# A nanobody against a Rhodobacterales HMA domain

The target was an HMA (heavy-metal-associated) domain-containing protein from Rhodobacterales, possibly one domain of a longer chain. The site lay mainly on its β-sheet and the neighbouring chain ends.

Target sequence: MKTLMIFSVPKMTCGHCISAIEKGIKAKGPSAVIATDLDLYLVTVQSTLEQAAVRQTIVDAGYDASVA

Starting nanobody: QVQLQESGGGLVQAGGSLRLSCAASGHTSSILAMGWFRQAPGKEREFVGAIVESNGLTSYADSVKDRFTISRDNAKNTVYLEMNNLKPEDTAVYYCAANDYPTSNVEVEEEYNYWGQGTQVTVSS

The predicted pose of the binder on its target:
């Protein structure tokens, strides 16, 4: 069952950042749908992965990420 | 502050279609997600579907998947719920909701901090 999550990623400033985050998430959840917004510093993830796993993946890519 | 107003509810025959609207006003640029919830008499309020404003990604409850569609008109700050192939069990008060902060799950009603008044949808057999 997929959930739709929205993360704040304040230091995500470039296209390389997006690629690293997307690659990391897809490696753990190949069916994930990821959308990024560089103006608002948001990463939206729709996946069967748990929120904590998605957040940790973004952190492992080098970018702090938070919800609420 | 964000204010939400639902419209479009009414009486419809089973198998029919109806489109609900949710107009947002106030600090609408702060909205990250808009959701639809419904509450049937004697039941807890349940998730119907949601849309993320920045990218248009949607999520739906399994019970309405393939029958309901959420869309938006960014110029009017309005989201729509198109309901097709309606069934008597879809009878409920439908609520529009919005949040303005990151969330771990758009299906959880506690994650929404702005709510409309609700609009009644009645599906007759």
């Amino acid at each position: 069952m997929k959930t739709l999550m929205i993360f704040s990623v304040p230091k995500m400033t470039c296209g390389h950042c997006i690629s690293a985050i997307e690659k990391g998430i897809k490696a753990k959840g190949p069916s994930a749908v990821i959308a990024t917004d560089l103006d608002l510093y948001l990463v939206t993830v729709q996946s069967t992965l748990e929120q904590a796993a998605v957040r940790q993946t973004i952190v492992d890519a080098g970018y702090d990420a938070s919800v609420a | 502050q964000v204010q939400l107003q639902e419209s479009g509810g009414g009486l419809v025959q089973a198998g029919g279609s109806l489109r609900l609207s949710c107009a947002a006003s106030g600090h609408t640029s702060s909205i990250l997600a808009m959701g639809w919830f419904r509450q049937a008499p004697g039941k807890e309020r349940e998730f119907v579907g949601a849309i993320v404003e920045s990218n248009g990604l949607t999520s739906y409850a399994d019970s309405v998947k393939d029958r309901f569609t959420i869309s938006r008109d960014n110029a009017k700050n309005t989201v729509y719920l198109e309901m097709n192939n309606l069934k008597p069990e879809d009878t409920a008060v439908y609520y529009c909701a919005a949040n303005d902060y990151p969330t771990s799950n758009v299906e959880v009603e506690e994650e929404y901090n702005y709510w409309g008044q609700g609009t009644q949808v009645t599906v007759s057999s």

Both chains are numbered sequentially, without an antibody numbering scheme. All structures and effects here were predicted by models, and none was checked in the lab.

At the start, the binder's CDR2 covered target L4, I6, V33, A35 and T44, while CDR3 made backbone hydrogen bonds to target L4, I6 and A68. Each step altered the template, meaning the best design so far, and was compared with it.

## The CDR3 backbone and its neighbours

Step 1 combined L57V in CDR2 with T103K in CDR3, and predicted affinity decreased sharply. Binder L57 had rested on target L4, V33 and T44, while binder T103 lay against target I6 and bonded to its backbone. The variant could not be placed reliably. Valine may have been too short, or lysine a poor neighbour for hydrophobic I6.

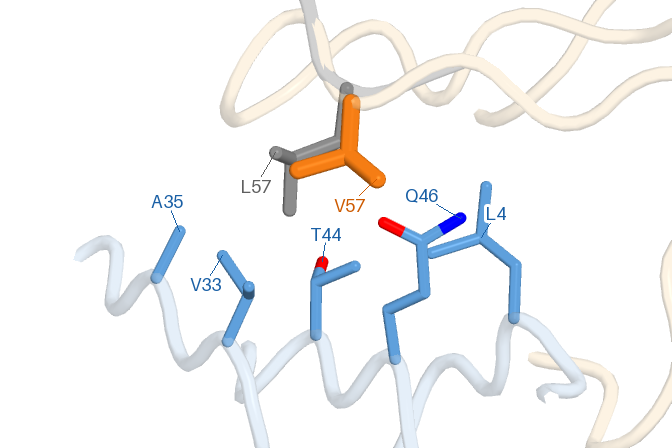
L57V overlaid on the template's pose near target L4, V33 and T44, with the old side chain gray, the new one orange and target residues blue. Only one of the repeated predictions is pictured each time, with dashes for its possible hydrogen bonds; some don't hold up in repeat predictions, and the text doesn't count them.

Step 2, S59D with P102G, was expected to hurt. Binder S59 had touched target L4, and binder P102 had nestled against target F7, S8 and V67, with a backbone bond to A68. No dependable pose emerged. Charge beside a leucine and loss of proline's rigidity were both plausible costs.

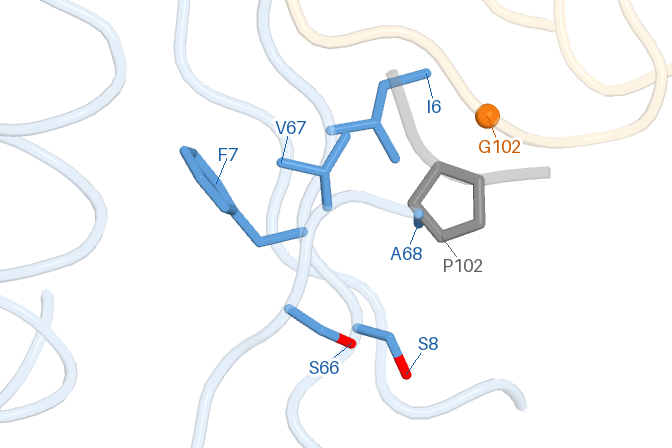
P102G beside target F7, S8, V67 and A68.

In step 3, P102A and S104N decreased predicted affinity. Alanine removed the ring that had met target F7 and V67, and asparagine enlarged the serine that had touched target Q51. The new contacts were uncertain.

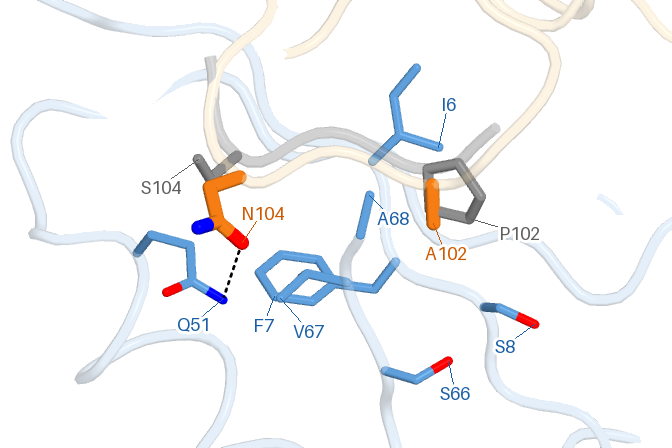
P102A and S104N with target F7, Q51 and V67.

Step 4 paired P102G with S104N and was expected to hurt badly, again without a trustworthy pose. It differed from step 3 only at binder position 102, suggesting that flexible glycine replaced proline even less well than alanine did.

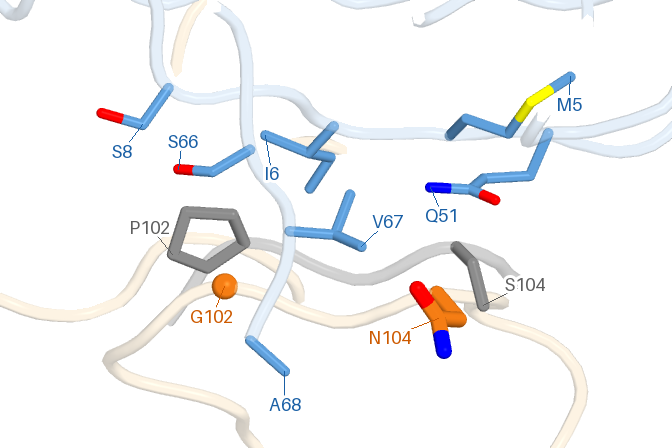
P102G and S104N overlaid on the template's pose near target S8, Q51 and V67.

## The polar rim: D37, T44 and Q51

With S54N and T58R, both in CDR2, step 5 brought a large decrease in predicted affinity. Binder S54 had only grazed target D37 and L40, whereas binder T58 made a backbone hydrogen bond to target Q46. Arginine might have disturbed that stretch, but the pose was too uncertain to tell.

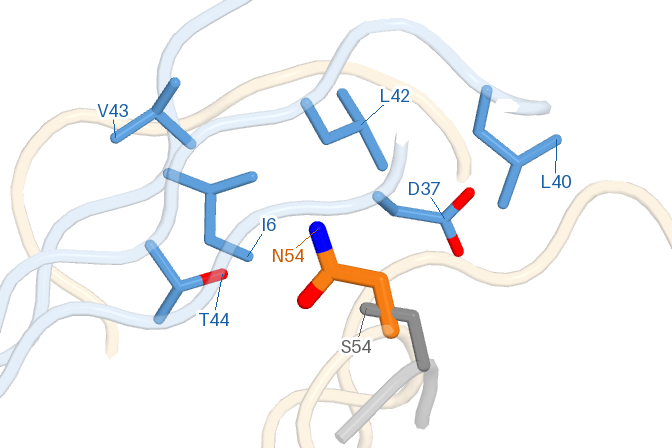
S54N overlaid on the template's pose near target D37 and L40.

Step 6 made L32I in CDR1 along with P102A, and predicted affinity decreased. Binder L32 had leaned on target I6. Isoleucine branches closer to the backbone and might have fitted differently, though the missing proline could also explain the result. No clear binding arrangement was found.

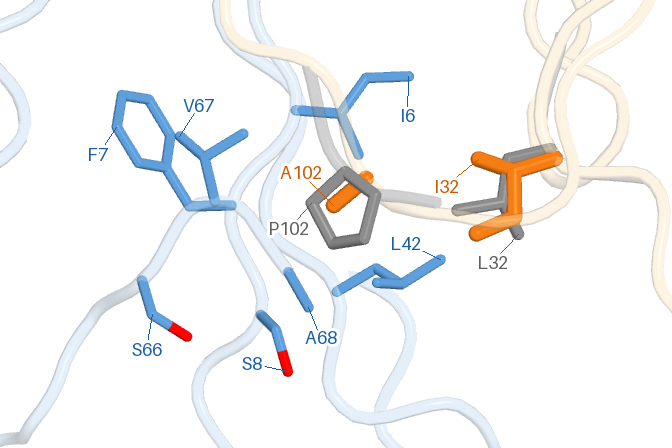
L32I and P102A near target I6, F7 and L42.

N55R and S104M, in step 7, were expected to hurt considerably. Binder N55 had touched target A35 and hydrogen-bonded to T44, while binder S104 sat against target Q51. Both replacements were much longer and may have crowded these spots, although the variant's position remained unresolved.

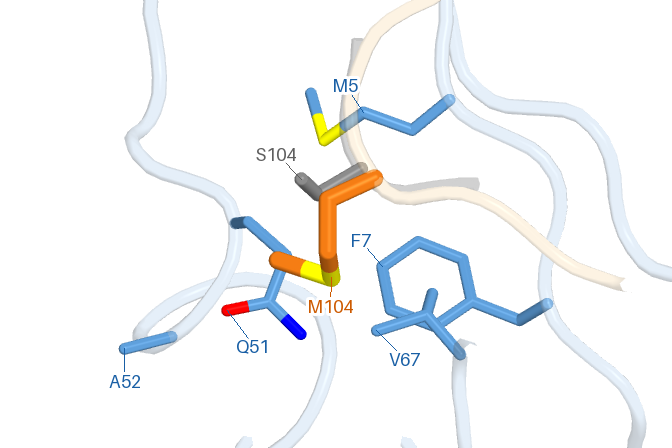
S104M overlaid on the template's pose near target M5, Q51 and V67.

Step 8 joined S54N to S104G, and predicted affinity increased. Where serine had hardly reached, binder N54 now hydrogen-bonded to target D37, its amide being a suitable donor for a carboxylate. Binder G104 gave up the firmer Q51 contact and lightly brushed target T3, L4, M5, Q51 and V67, perhaps relieving a tight spot. Neither change could be credited alone, but S54N's presence here pointed to T58R as the likelier problem in step 5. Both changes entered the template.

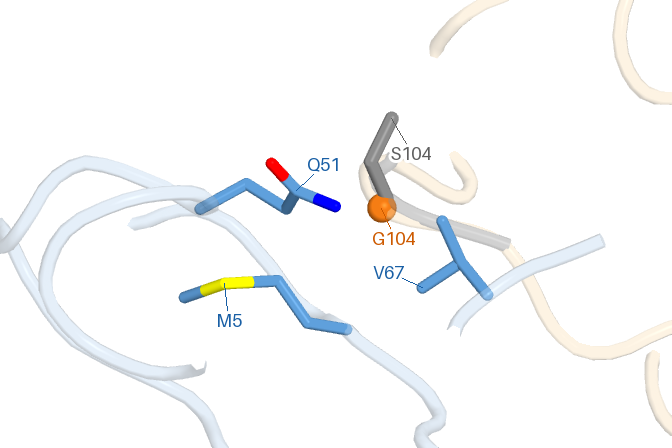
S104G near target M5, Q51 and V67.

## The hydrophobic patch around L4 and I6

In step 9, V52T in CDR2 and E107R in CDR3 decreased predicted affinity steeply, leaving no credible pose. Binder V52 had sat on target L4, I6 and T44, so threonine presumably put a hydroxyl into greasy surroundings. Binder E107 had only skimmed target K2, but arginine would have brought a like charge near it.

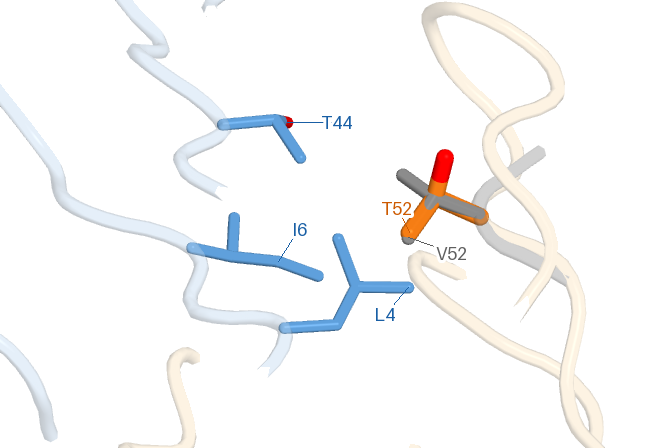
V52T overlaid on the template's pose near target L4, I6 and T44.

Step 10, L57I with N99L in CDR3, was expected to help. Isoleucine kept leucine's contacts with target L4, V33 and T44, and binder position 99 had no stable target contact before or after. Packing on target I6 passed from binder T103 to V106. These contacts did not clearly explain the gain, and both changes were carried forward.

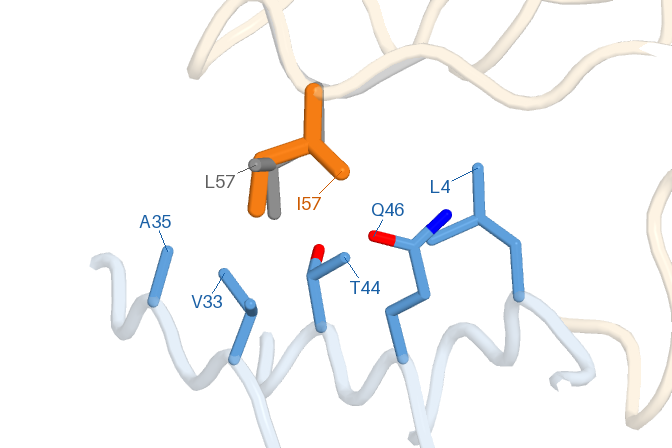
L57I against target L4, V33 and T44.

Predicted affinity decreased greatly with L32F and T58L in step 11. Binder L32 had by then been touching target I6 and L42, where an aromatic ring may have been too bulky. Leucine at binder position 58 could also have shifted the backbone bond to target Q46. Without a reliable pose, neither idea could be confirmed.

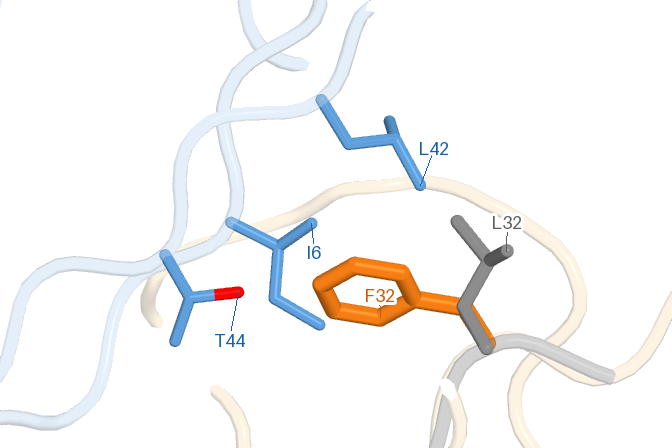
L32F overlaid on the template's pose near target I6, L42 and T44.

Step 12 introduced A33V in CDR1 and Y101R in CDR3, which together were expected to help. Binder V33, like the alanine, only grazed target I6, and binder R101 touched target A68 less than tyrosine had. Binder L32 and V106 also stopped packing on target I6, and binder V52 on target T44, so the contacts left the gain unexplained. This variant became the template.

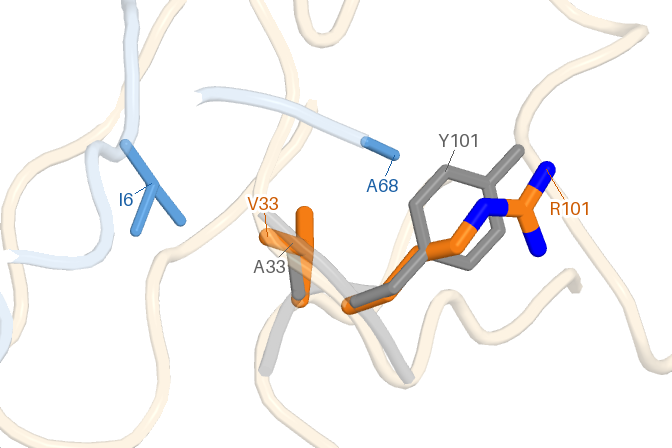
A33V and Y101R with target I6 and A68.

Step 13 combined I57V with the reversion R101Y, and predicted affinity decreased heavily. Binder V57 kept target L4 and T44 but no longer reached target V33. Tyrosine regained its packing on target A68, while binder N54 picked up target L40 and binder P102 picked up I6. The shorter residue at 57, the lost arginine or both could have outweighed these additions.

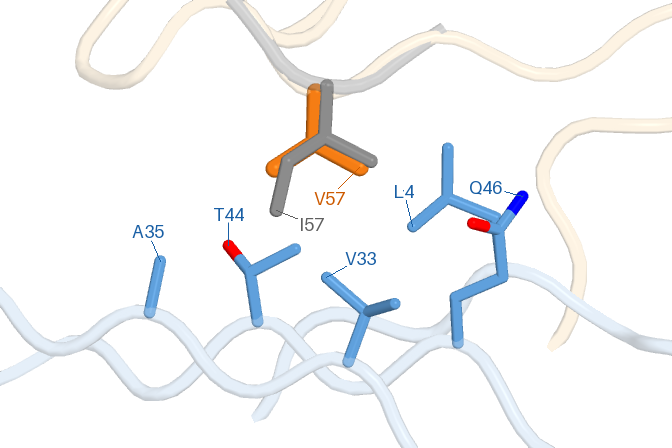
I57V near target L4, V33 and T44.

## The flanks near D37 and the C-terminus

N54D and P102V were expected to hurt in step 14. Aspartate replaced binder N54's hydrogen bond to target D37 with two negative charges close together. Binder V102 touched target I6, F7, S8, V67 and A68, but proline's backbone bond to A68 was gone. Broad hydrophobic contact apparently did not make up for these losses.

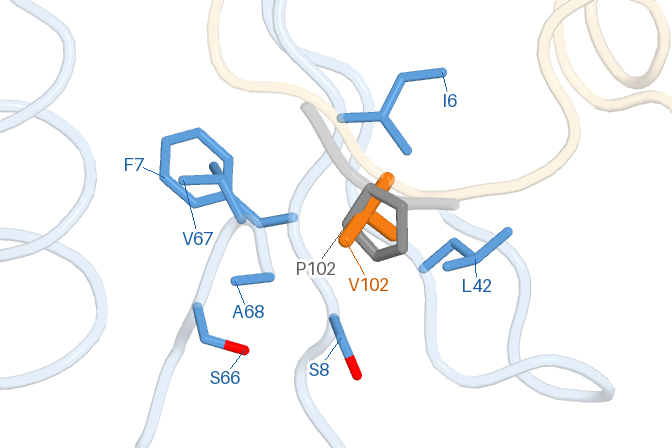
P102V among target I6, F7, S8, V67 and A68.

Step 15, N55Y with I57V, gave a large decrease in predicted affinity. Binder Y55 lay along target A35, T36 and D37 and bonded to the backbone of the latter two, but lost asparagine's bond to T44. Binder V57 touched target L4 and Q46, losing V33 and T44. Every variant with valine at 57 had fared badly, which suggested it was too short, though it was never tried alone.

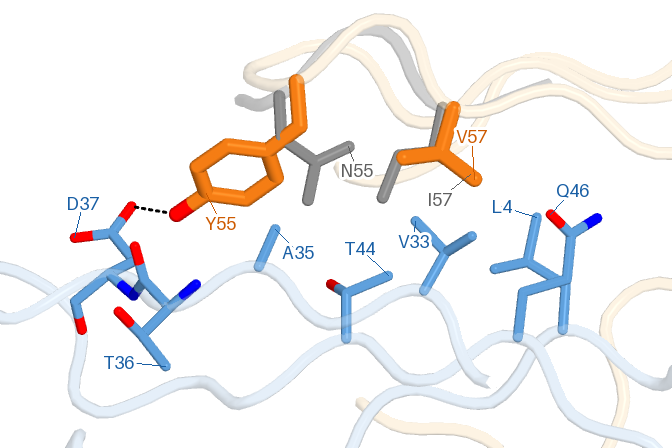
N55Y and I57V near target V33, A35, T36, D37 and T44.

V33E and T103W, in step 16, were expected to do serious harm. Binder V33 had been just within reach of target I6, and binder T103 bonded to that residue's backbone. The pose became uncertain. A charge near the hydrophobic patch, or a large ring on the paired backbone, could have been responsible.

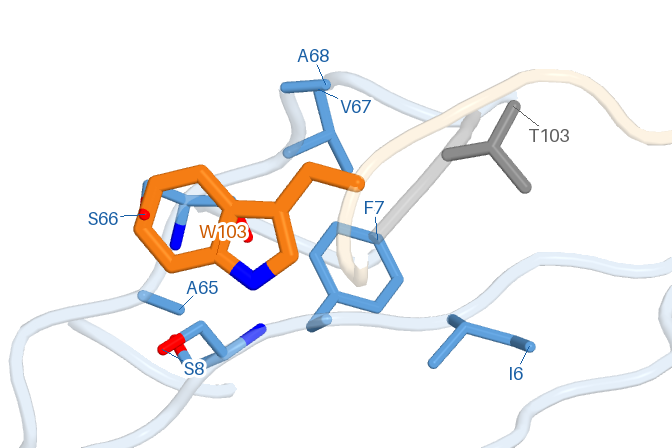
T103W overlaid on the template's pose near target I6, F7 and S8.

Step 17 made P102D and the reversion G104S, and predicted affinity decreased strongly, with no convincing pose. Aspartate put a charge where proline had met target F7 and V67, and serine restored a side chain where glycine had skirted target M5 and Q51. Either may have unsettled CDR3.

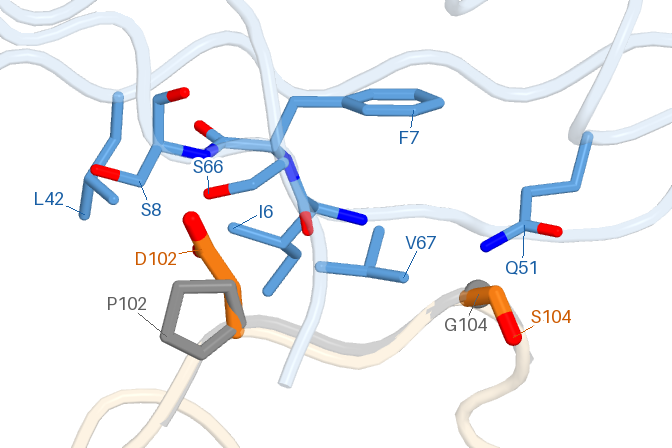
P102D and G104S overlaid on the template's pose near target F7, Q51 and V67.

## The complete interface

The best design came from step 12 and carried A33V, S54N, L57I, N99L, Y101R and S104G. Its predicted affinity was far higher than the starting nanobody's, and its interface was modelled with confidence.

Final sequence: QVQLQESGGGLVQAGGSLRLSCAASGHTSSILVMGWFRQAPGKEREFVGAIVENNGITSYADSVKDRFTISRDNAKNTVYLEMNNLKPEDTAVYYCAALDRPTGNVEVEEEYNYWGQGTQVTVSS

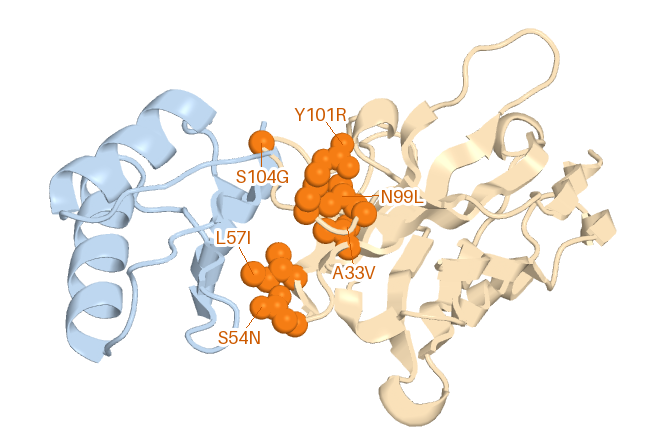
The final complex, with the target pale blue, the binder pale orange and side chains that differ from the start shown as orange spheres.

The predictions favored a CDR3 held to the target by backbone bonds: binder V106 to L4, T103 to I6 and P102 to A68. Proline at 102 also covered target F7, S8 and V67, and every variant replacing it fared worse. Glycine at 104 went with a gain, whereas larger residues there went with losses.

On the sheet, the predictions favored medium-sized aliphatic side chains: binder V52 on target L4 and I6, L32 on target L42, and I57 spanning target L4, V33 and T44. At the rim, they favored neutral amides, with binder N54 bonding to target D37 and N55 to T44, and the retention of T58, whose backbone bonded to target Q46. Binder V33, L99 and R101 accompanied gains without a clear role in contact.

Because changes always came in pairs, individual blame remained an inference. The patterns to avoid were negative charge facing target D37, polar or charged groups on the L4 and I6 patch, valine at binder position 57, and bulky replacements at binder positions 32, 55, 58, 103 and 104.